Q: The target is Partner of bursicon, from Gamasina.

Target sequence: MAHSNALVRAAFLIALSTLTWLGVEGNFLNEPFALEQSCRSIQTKIHIGREENDDFGNPLRNCEGTVEVTKCEGTCSSHVQPSLSAPHGFHKECNCCRESQMEPRVVLLDQCYDANGERLMGPLGSMELQLRVPQGCTCLPCSF

Starting nanobody, numbered sequentially along the chain: EVQLVESGGGLVQAGGSLRLSCVASGITIRGRPMAWYRQPPGNERDWVATILGSKTYYADSVKGRFTVSRDNAKNTLYLQMNSLEPEDTATYYCWDDRKDIWGQGTLVTVSS

Predicted structure:
């Protein structure tokens, strides 16, 4: 009884270690490592506010809202390699997921309050703003 | 009790002028967000002009022709309407933003 249990435990441990070896080795050796560059525009929400003042700088209203805007998000390739012809001995290339163009976009702040903090309900209860947002996103050299 | 009472409407020929008055009671209008609206016959009520503090705002259709103002001593909001057009024919309403209170309206008819 005790000798049979010891042999079963040893076989079980050997099978587990060989299984993990085969699984790990098979995945790494038989599949190419794929590194994918991904850079795309996504929709996101930001909370923004704007104060409107009179000609003397006194507050008239304060408007706010959560608006959907486009942002650039993702990964881009970069590398550093030795180079005898480069001024510092290395060639460097660094790319960023960034806007290919910016475009104006009108957004609506839908919560306006007067100088006393009371909600405005009429046409002054909202405010249109123009923002500049990415039109497209791609991998380009990082900007200075 | 808060009340807004409009007056000054009537029949006028195209190109003419009218001044509408809105007398407030139960509130002091100084500095308050107040507006004029109009309802053309058979149509929805449209915004015309707003005053907030000392600043005035106008719908595109009336800019340069209409002027909103207030006389704090008389507790009265005004709408001066110049260069009237037949399309300005409507019942005009005074509105107080804070109380969400409307007047009963005054009819303006602009004949061609």
């Amino acid at each position: 009884m005790a000798h049979s249990n010891a042999l079963v435990r040893a076989a079980f441990l050997i099978a587990l270690s060989t299984l993990t070896w085969l699984g790990v080795e098979g995945n790494f050796l038989n599949e190419p490592f794929a590194l994918e560059q991904s850079c795309r525009s996504i929709q996101t929400k930001i909370h923004i506010g704007r104060e409107e003042n009179d000609d003397f700088g006194n507050p008239l209203r304060n408007c706010e809202g959560t608006v959907e805007v486009t942002k650039c998000e993702g990964t881009c390739s970069s590398h550093v390699q030795p180079s005898l012809s480069a001024p510092h001995g290395f060639h460097k290339e660094c790319n960023c997921c960034r806007e290919s163009q910016m475009e104006p976009r009108v957004v609506l702040l839908d919560q306006c309050y007067d100088a006393n903090g009371e909600r405005l309900m009429g046409p002054l209860g909202s405010m249109e703003l123009q923002l500049r947002v990415p039109q497209g996103c791609t991998c380009l050299p990082c900007s200075f | 009790e808060v009340q807004l009472v409009e007056s000054g409407g009537g029949l006028v020929q195209a190109g003419g002028s009218l001044r509408l008055s809105c007398v407030a009671s139960g509130i002091t209008i100084r500095g308050r967000p107040m507006a004029w609206y109009r309802q053309p016959p058979g149509n929805e009520r449209d915004w015309v002009a707003t005053i907030l503090g000392s600043k005035t705002y106008y719908a595109d259709s009336v800019k340069g022709r209409f002027t909103v103002s207030r006389d704090n001593a008389k507790n009265t909001l005004y709408l001066q309407m110049n260069s009237l057009e037949p399309e300005d024919t409507a019942t005009y309403y005074c509105w107080d933003d804070r109380k969400d209170i409307w007047g009963q309206g005054t009819l303006v008819t602009v004949s061609s």

A: All structures and binding changes here are computational predictions, not experimental observations.

Q: What does W95H do in the nanobody's CDR3?

A: W95 lies against the target's M121 and G122. With histidine there, the variant ranks better and becomes the current lead. H95 only grazes M121, but its neighbours adjust. D97 trades its earlier hydrogen bond to M121 for a backbone-to-backbone one and leaves target L120, D100 meets M121, and K99 takes over R98's salt bridge to target E118. The gain may come from this rearrangement of the loop.

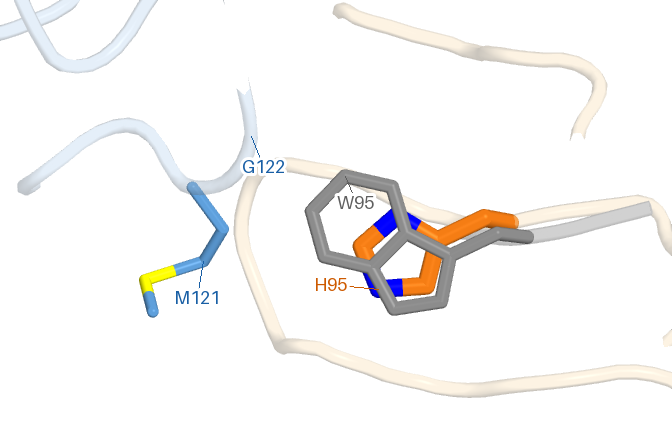
W95H beside target M121 and G122, with the old side chain gray, the new one orange and target residues blue. The close-ups each come from a single predicted structure, whose polar contacts are dashed; the text follows the consensus of the predictions, so the two can differ.

Q: What about D97G in the same loop?

A: D97 rests against target M121, and their backbones share a hydrogen bond. The variant ranks far worse than the current lead. It has no reliable modelled placement, so there are no new contacts to read. Glycine may loosen the loop too much in this setting.

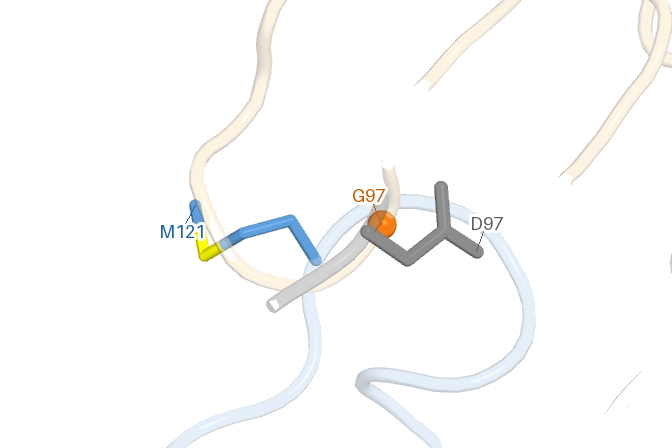
D97G beside target M121.

Q: How does L52I+Y57I+D97E fare?

A: In CDR2, L52 touches the target's L60, R61 and L124, while Y57 hydrogen-bonds to target E52 and leans on L124. D97 contacts target M121. Binding is predicted to be far weaker, and no convincing complex emerges. Isoleucine cannot make the tyrosine's hydrogen bond, but any of the edits could be responsible.

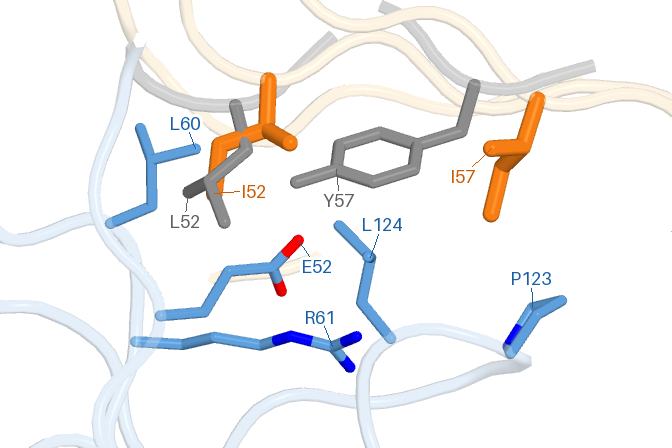
L52I and Y57I among target E52, L60, R61, P123 and L124.

Q: And L52Q+Y57F?

A: These edits replace the leucine beside target L60, R61 and L124 and the tyrosine bonded to target E52. The pair ranks far worse, with no dependable binding position. Glutamine brings a polar amide to a largely greasy patch, and phenylalanine lacks the hydrogen-bonding hydroxyl, so either might hurt.

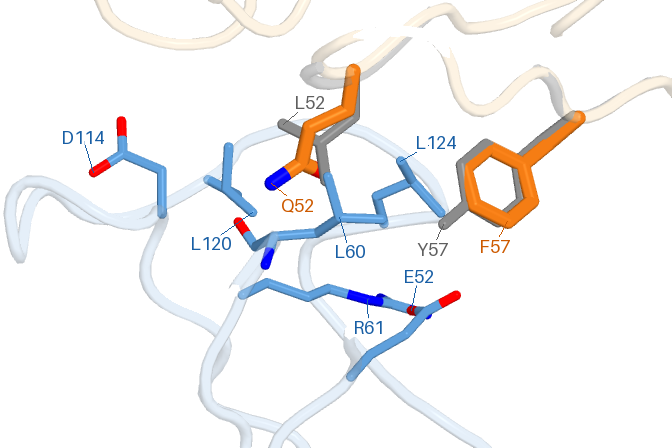
L52Q+Y57F laid onto the earlier design's pose, near target E52, L60, R61 and L124.

Q: What happens with L52Y alone?

A: The leucine sits against target L60, R61 and L124. Tyrosine in its place gives a variant predicted to bind far more weakly. The complex is too uncertain to inspect, though the larger ring may not fit with the surrounding binder residues as they stand.

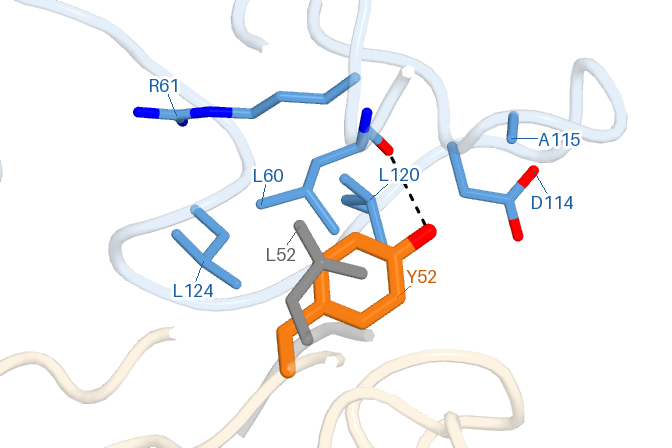
L52Y near target L60, R61, D114, A115, L120 and L124.

Q: What does K99L do in CDR3?

A: K99 forms a salt bridge with target E118. The variant ranks worse, and its position on the target is unresolved. Leucine cannot pair with a carboxylate, so losing the bridge is a plausible cause.

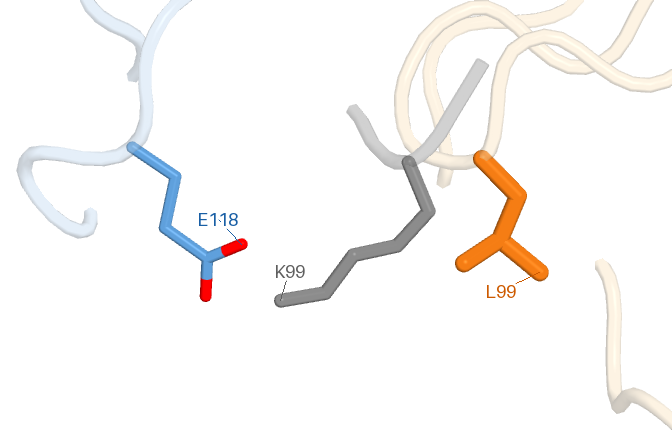
K99L beside target E118.

Q: How about S54K+Y57F?

A: S54 only brushes the target's D54 and L60, whereas Y57 bonds to target E52 and touches L124. This variant ranks far worse and yields no trustworthy arrangement. Suspicion again falls on the missing hydroxyl, although the added lysine cannot be cleared.

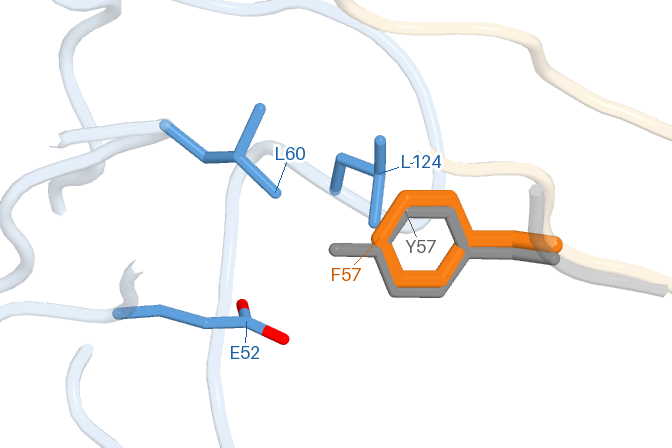
Y57F near target E52, L60 and L124.

Q: What comes of T50A+L52Y+D97G?

A: T50 touches target L124, L52 meets target L60, R61 and L124, and D97 lies against target M121. The combination is predicted to bind more tightly and becomes the current lead, retaining W95H.

Y52 hydrogen-bonds to the backbone of target L60 and nestles among L60, L120 and L124. G97 keeps the backbone bond to M121, which needs no side chain. A50 only grazes target P123, but the binder's A35 and Y37 now reach that proline, and H95 settles against M121. R98 and K99 lose their contacts with target E118.

L52Y and D97G each rank far worse alone, so context matters. Perhaps the small alanine makes room for the tyrosine, but no variant isolates T50A.

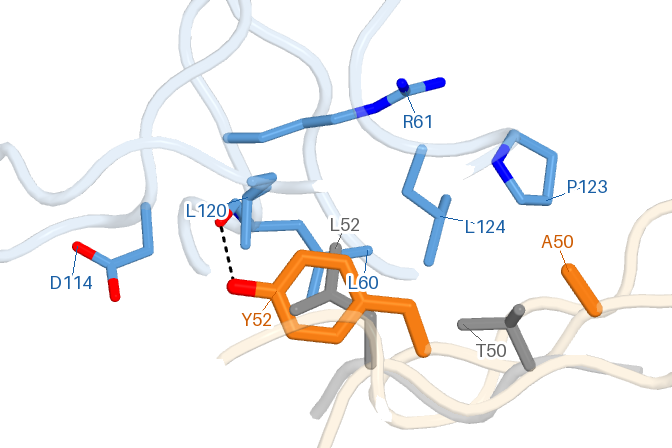
L52Y and T50A near target L60, R61, L120, P123 and L124.

Q: From there, what does P33M+Y57Q do?

A: P33, in CDR1, touches target L120. Y57 bonds to target E52 and lies against both it and L124. Predicted binding is far weaker, with no reliable placement. Losing the aromatic ring, the proline's rigidity or both could explain this.

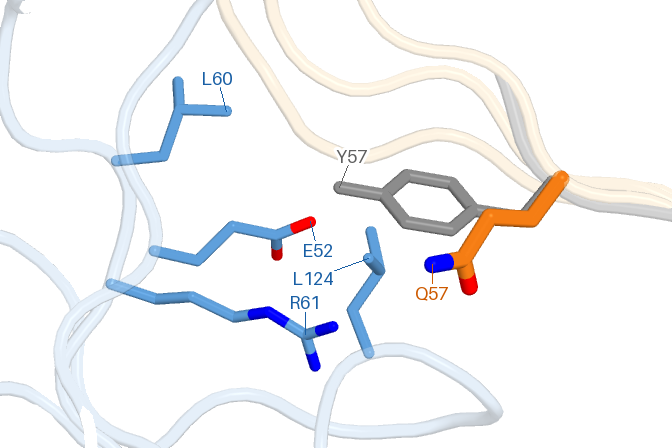
Y57Q laid onto the earlier design's pose, near target E52, L60, R61 and L124.

Q: And Y52E+K55A?

A: Y52 sits among the target's leucines and bonds to the L60 backbone, while K55 lies along target D54 and L60. The variant ranks far worse, and no credible complex forms. Glutamate probably suits a hydrophobic patch with acidic neighbours poorly, and shortening the lysine may add to the cost.

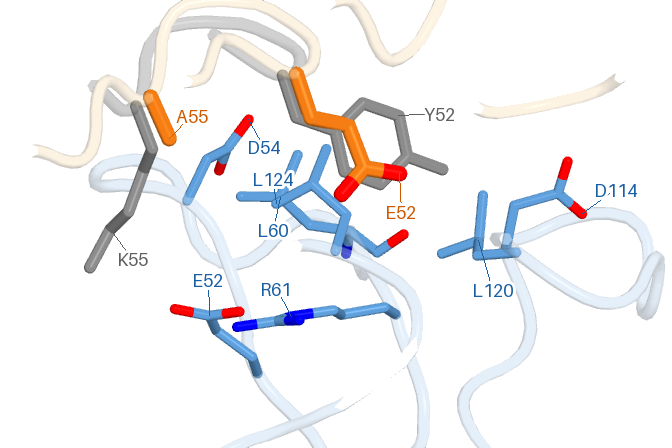
Y52E+K55A near target E52, D54, L60, L120 and L124.

Q: What does K99L do in the current lead?

A: Here K99 has no persistent contact with the target. The variant ranks about the same and is not kept. L99 has no lasting partner either, though A50 sits closer to target P123. The edit's earlier cost probably reflects a salt bridge that this lead already lacks.

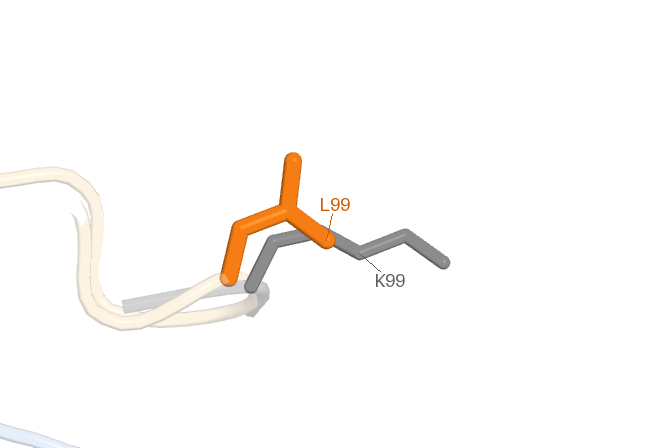
K99L, with no target residue close enough to be drawn.

Q: How does H95W+R98K compare?

A: H95 touches target M121, and R98 forms a salt bridge with target D114. Predicted to bind more tightly, this variant becomes the current lead. W95 spans the target's M121, G122 and P123, while K98 only skims E118 and M121. A50 closes on P123, and K55 gains a salt bridge to target D55. A35 leaves P123, and G97 loses its backbone bond.

Tryptophan's broad face may suit the remodelled interface, although histidine ranks better in the starting design. Its share cannot be separated from that of R98K.

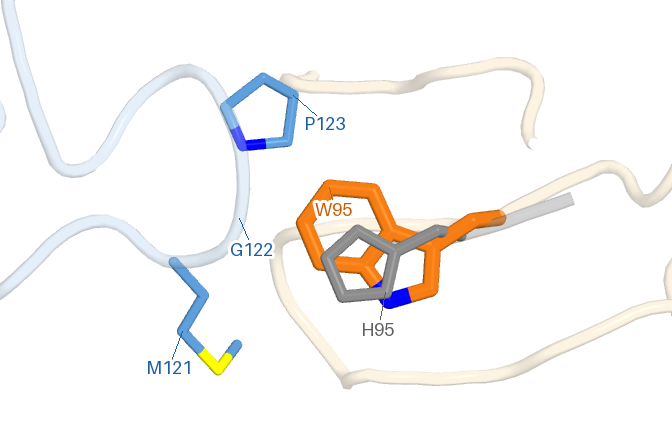
H95W beside target M121, G122 and P123.

Q: What about A50V+Y52L+Y57R?

A: A50 touches target P123, and Y52 occupies the leucine patch. Y57 bonds to target E52 and also contacts R61 and L124. The result ranks far worse. V50 meets P123 and L124, and L52 meets L60, R61 and L124, but R57 puts a positive charge near the target's R61. The binder's Y37 leaves P123, while K98 gains a bridge to target E118. Repulsion and the loss of Y57's contacts are plausible causes, though neither is isolated.

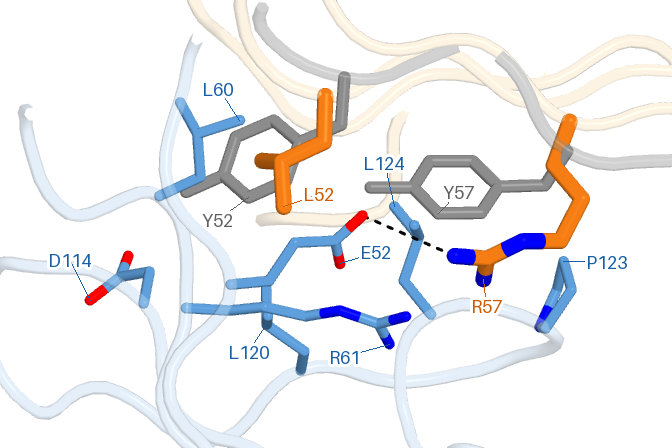
Y52L and Y57R near target E52, L60, R61, P123 and L124.

Q: What does G53D do in CDR2?

A: G53 makes only glancing contact with target L60. Predicted binding is essentially unchanged, so the current lead stays. D53 rests on L60 but approaches the negative charge of target D54, and Y52 loses its bond to the L60 backbone. Gains and losses may cancel.

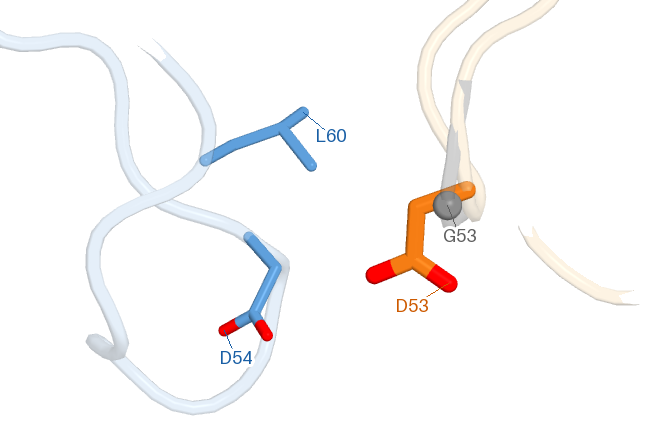
G53D beside target D54 and L60.

Q: And Y52L by itself?

A: Y52 contacts target L60, L120 and L124 and bonds to the L60 backbone. Leucine ranks about equally and is not carried forward. It touches L60, R61 and L124, A50 reaches L124, and K55 shifts from target D54 and D55 to a salt bridge with target E52. Either side chain seems adequate here, which points to the other edits, or the combination, in the drop with A50V+Y52L+Y57R.

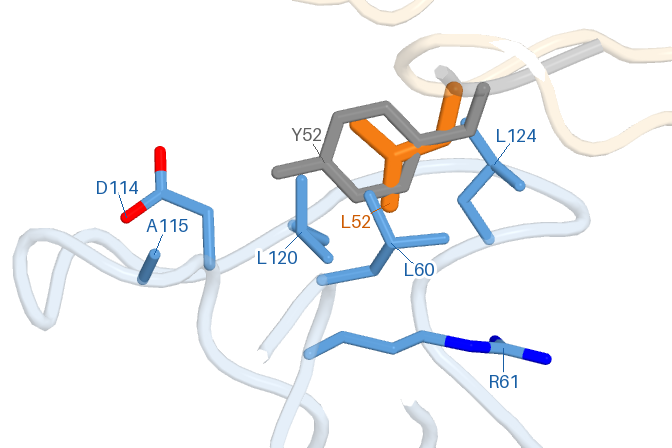
Y52L near target L60, R61, D114, A115, L120 and L124.

Q: Which design is best overall?

A: The best carries T50A+L52Y+D97G+R98K, with position 95 back to tryptophan. It ranks far better than the start, and its predicted interface is moderately confident.

Its sequence: EVQLVESGGGLVQAGGSLRLSCVASGITIRGRPMAWYRQPPGNERDWVAAIYGSKTYYADSVKGRFTVSRDNAKNTLYLQMNSLEPEDTATYYCWDGKKDIWGQGTLVTVSS

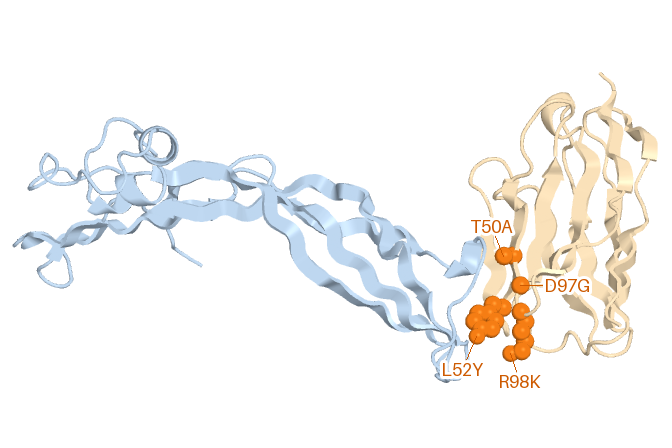
The whole final complex, with the target pale blue, the binder pale orange and side chains that differ from the start as orange spheres.

Q: What does this target want from a binder?

A: The predictions favor hydrophobic cover for the target's L60 and its stretch from L120 to L124. Binder P33 meets L120, while Y37, W47 and A50 gather around P123. W95 spans M121 to P123, and D100 adds contact with M121. At the acidic edge, K55 pairs with target D55 and Y57 bonds to target E52.

Tyrosine, offering both ring and hydroxyl, is the safest choice at binder position 57: every variant replacing it ranks far worse, though always alongside other edits. Position 52 suits leucine, or tyrosine when accompanied by small residues at 50 and 97. The predictions argue against glutamine or glutamate at 52 and a positive charge near target R61, again on evidence from combined edits. Preferences at 95, 97 and 99 shift with the surrounding sequence, so an edit there needs judging afresh in each design.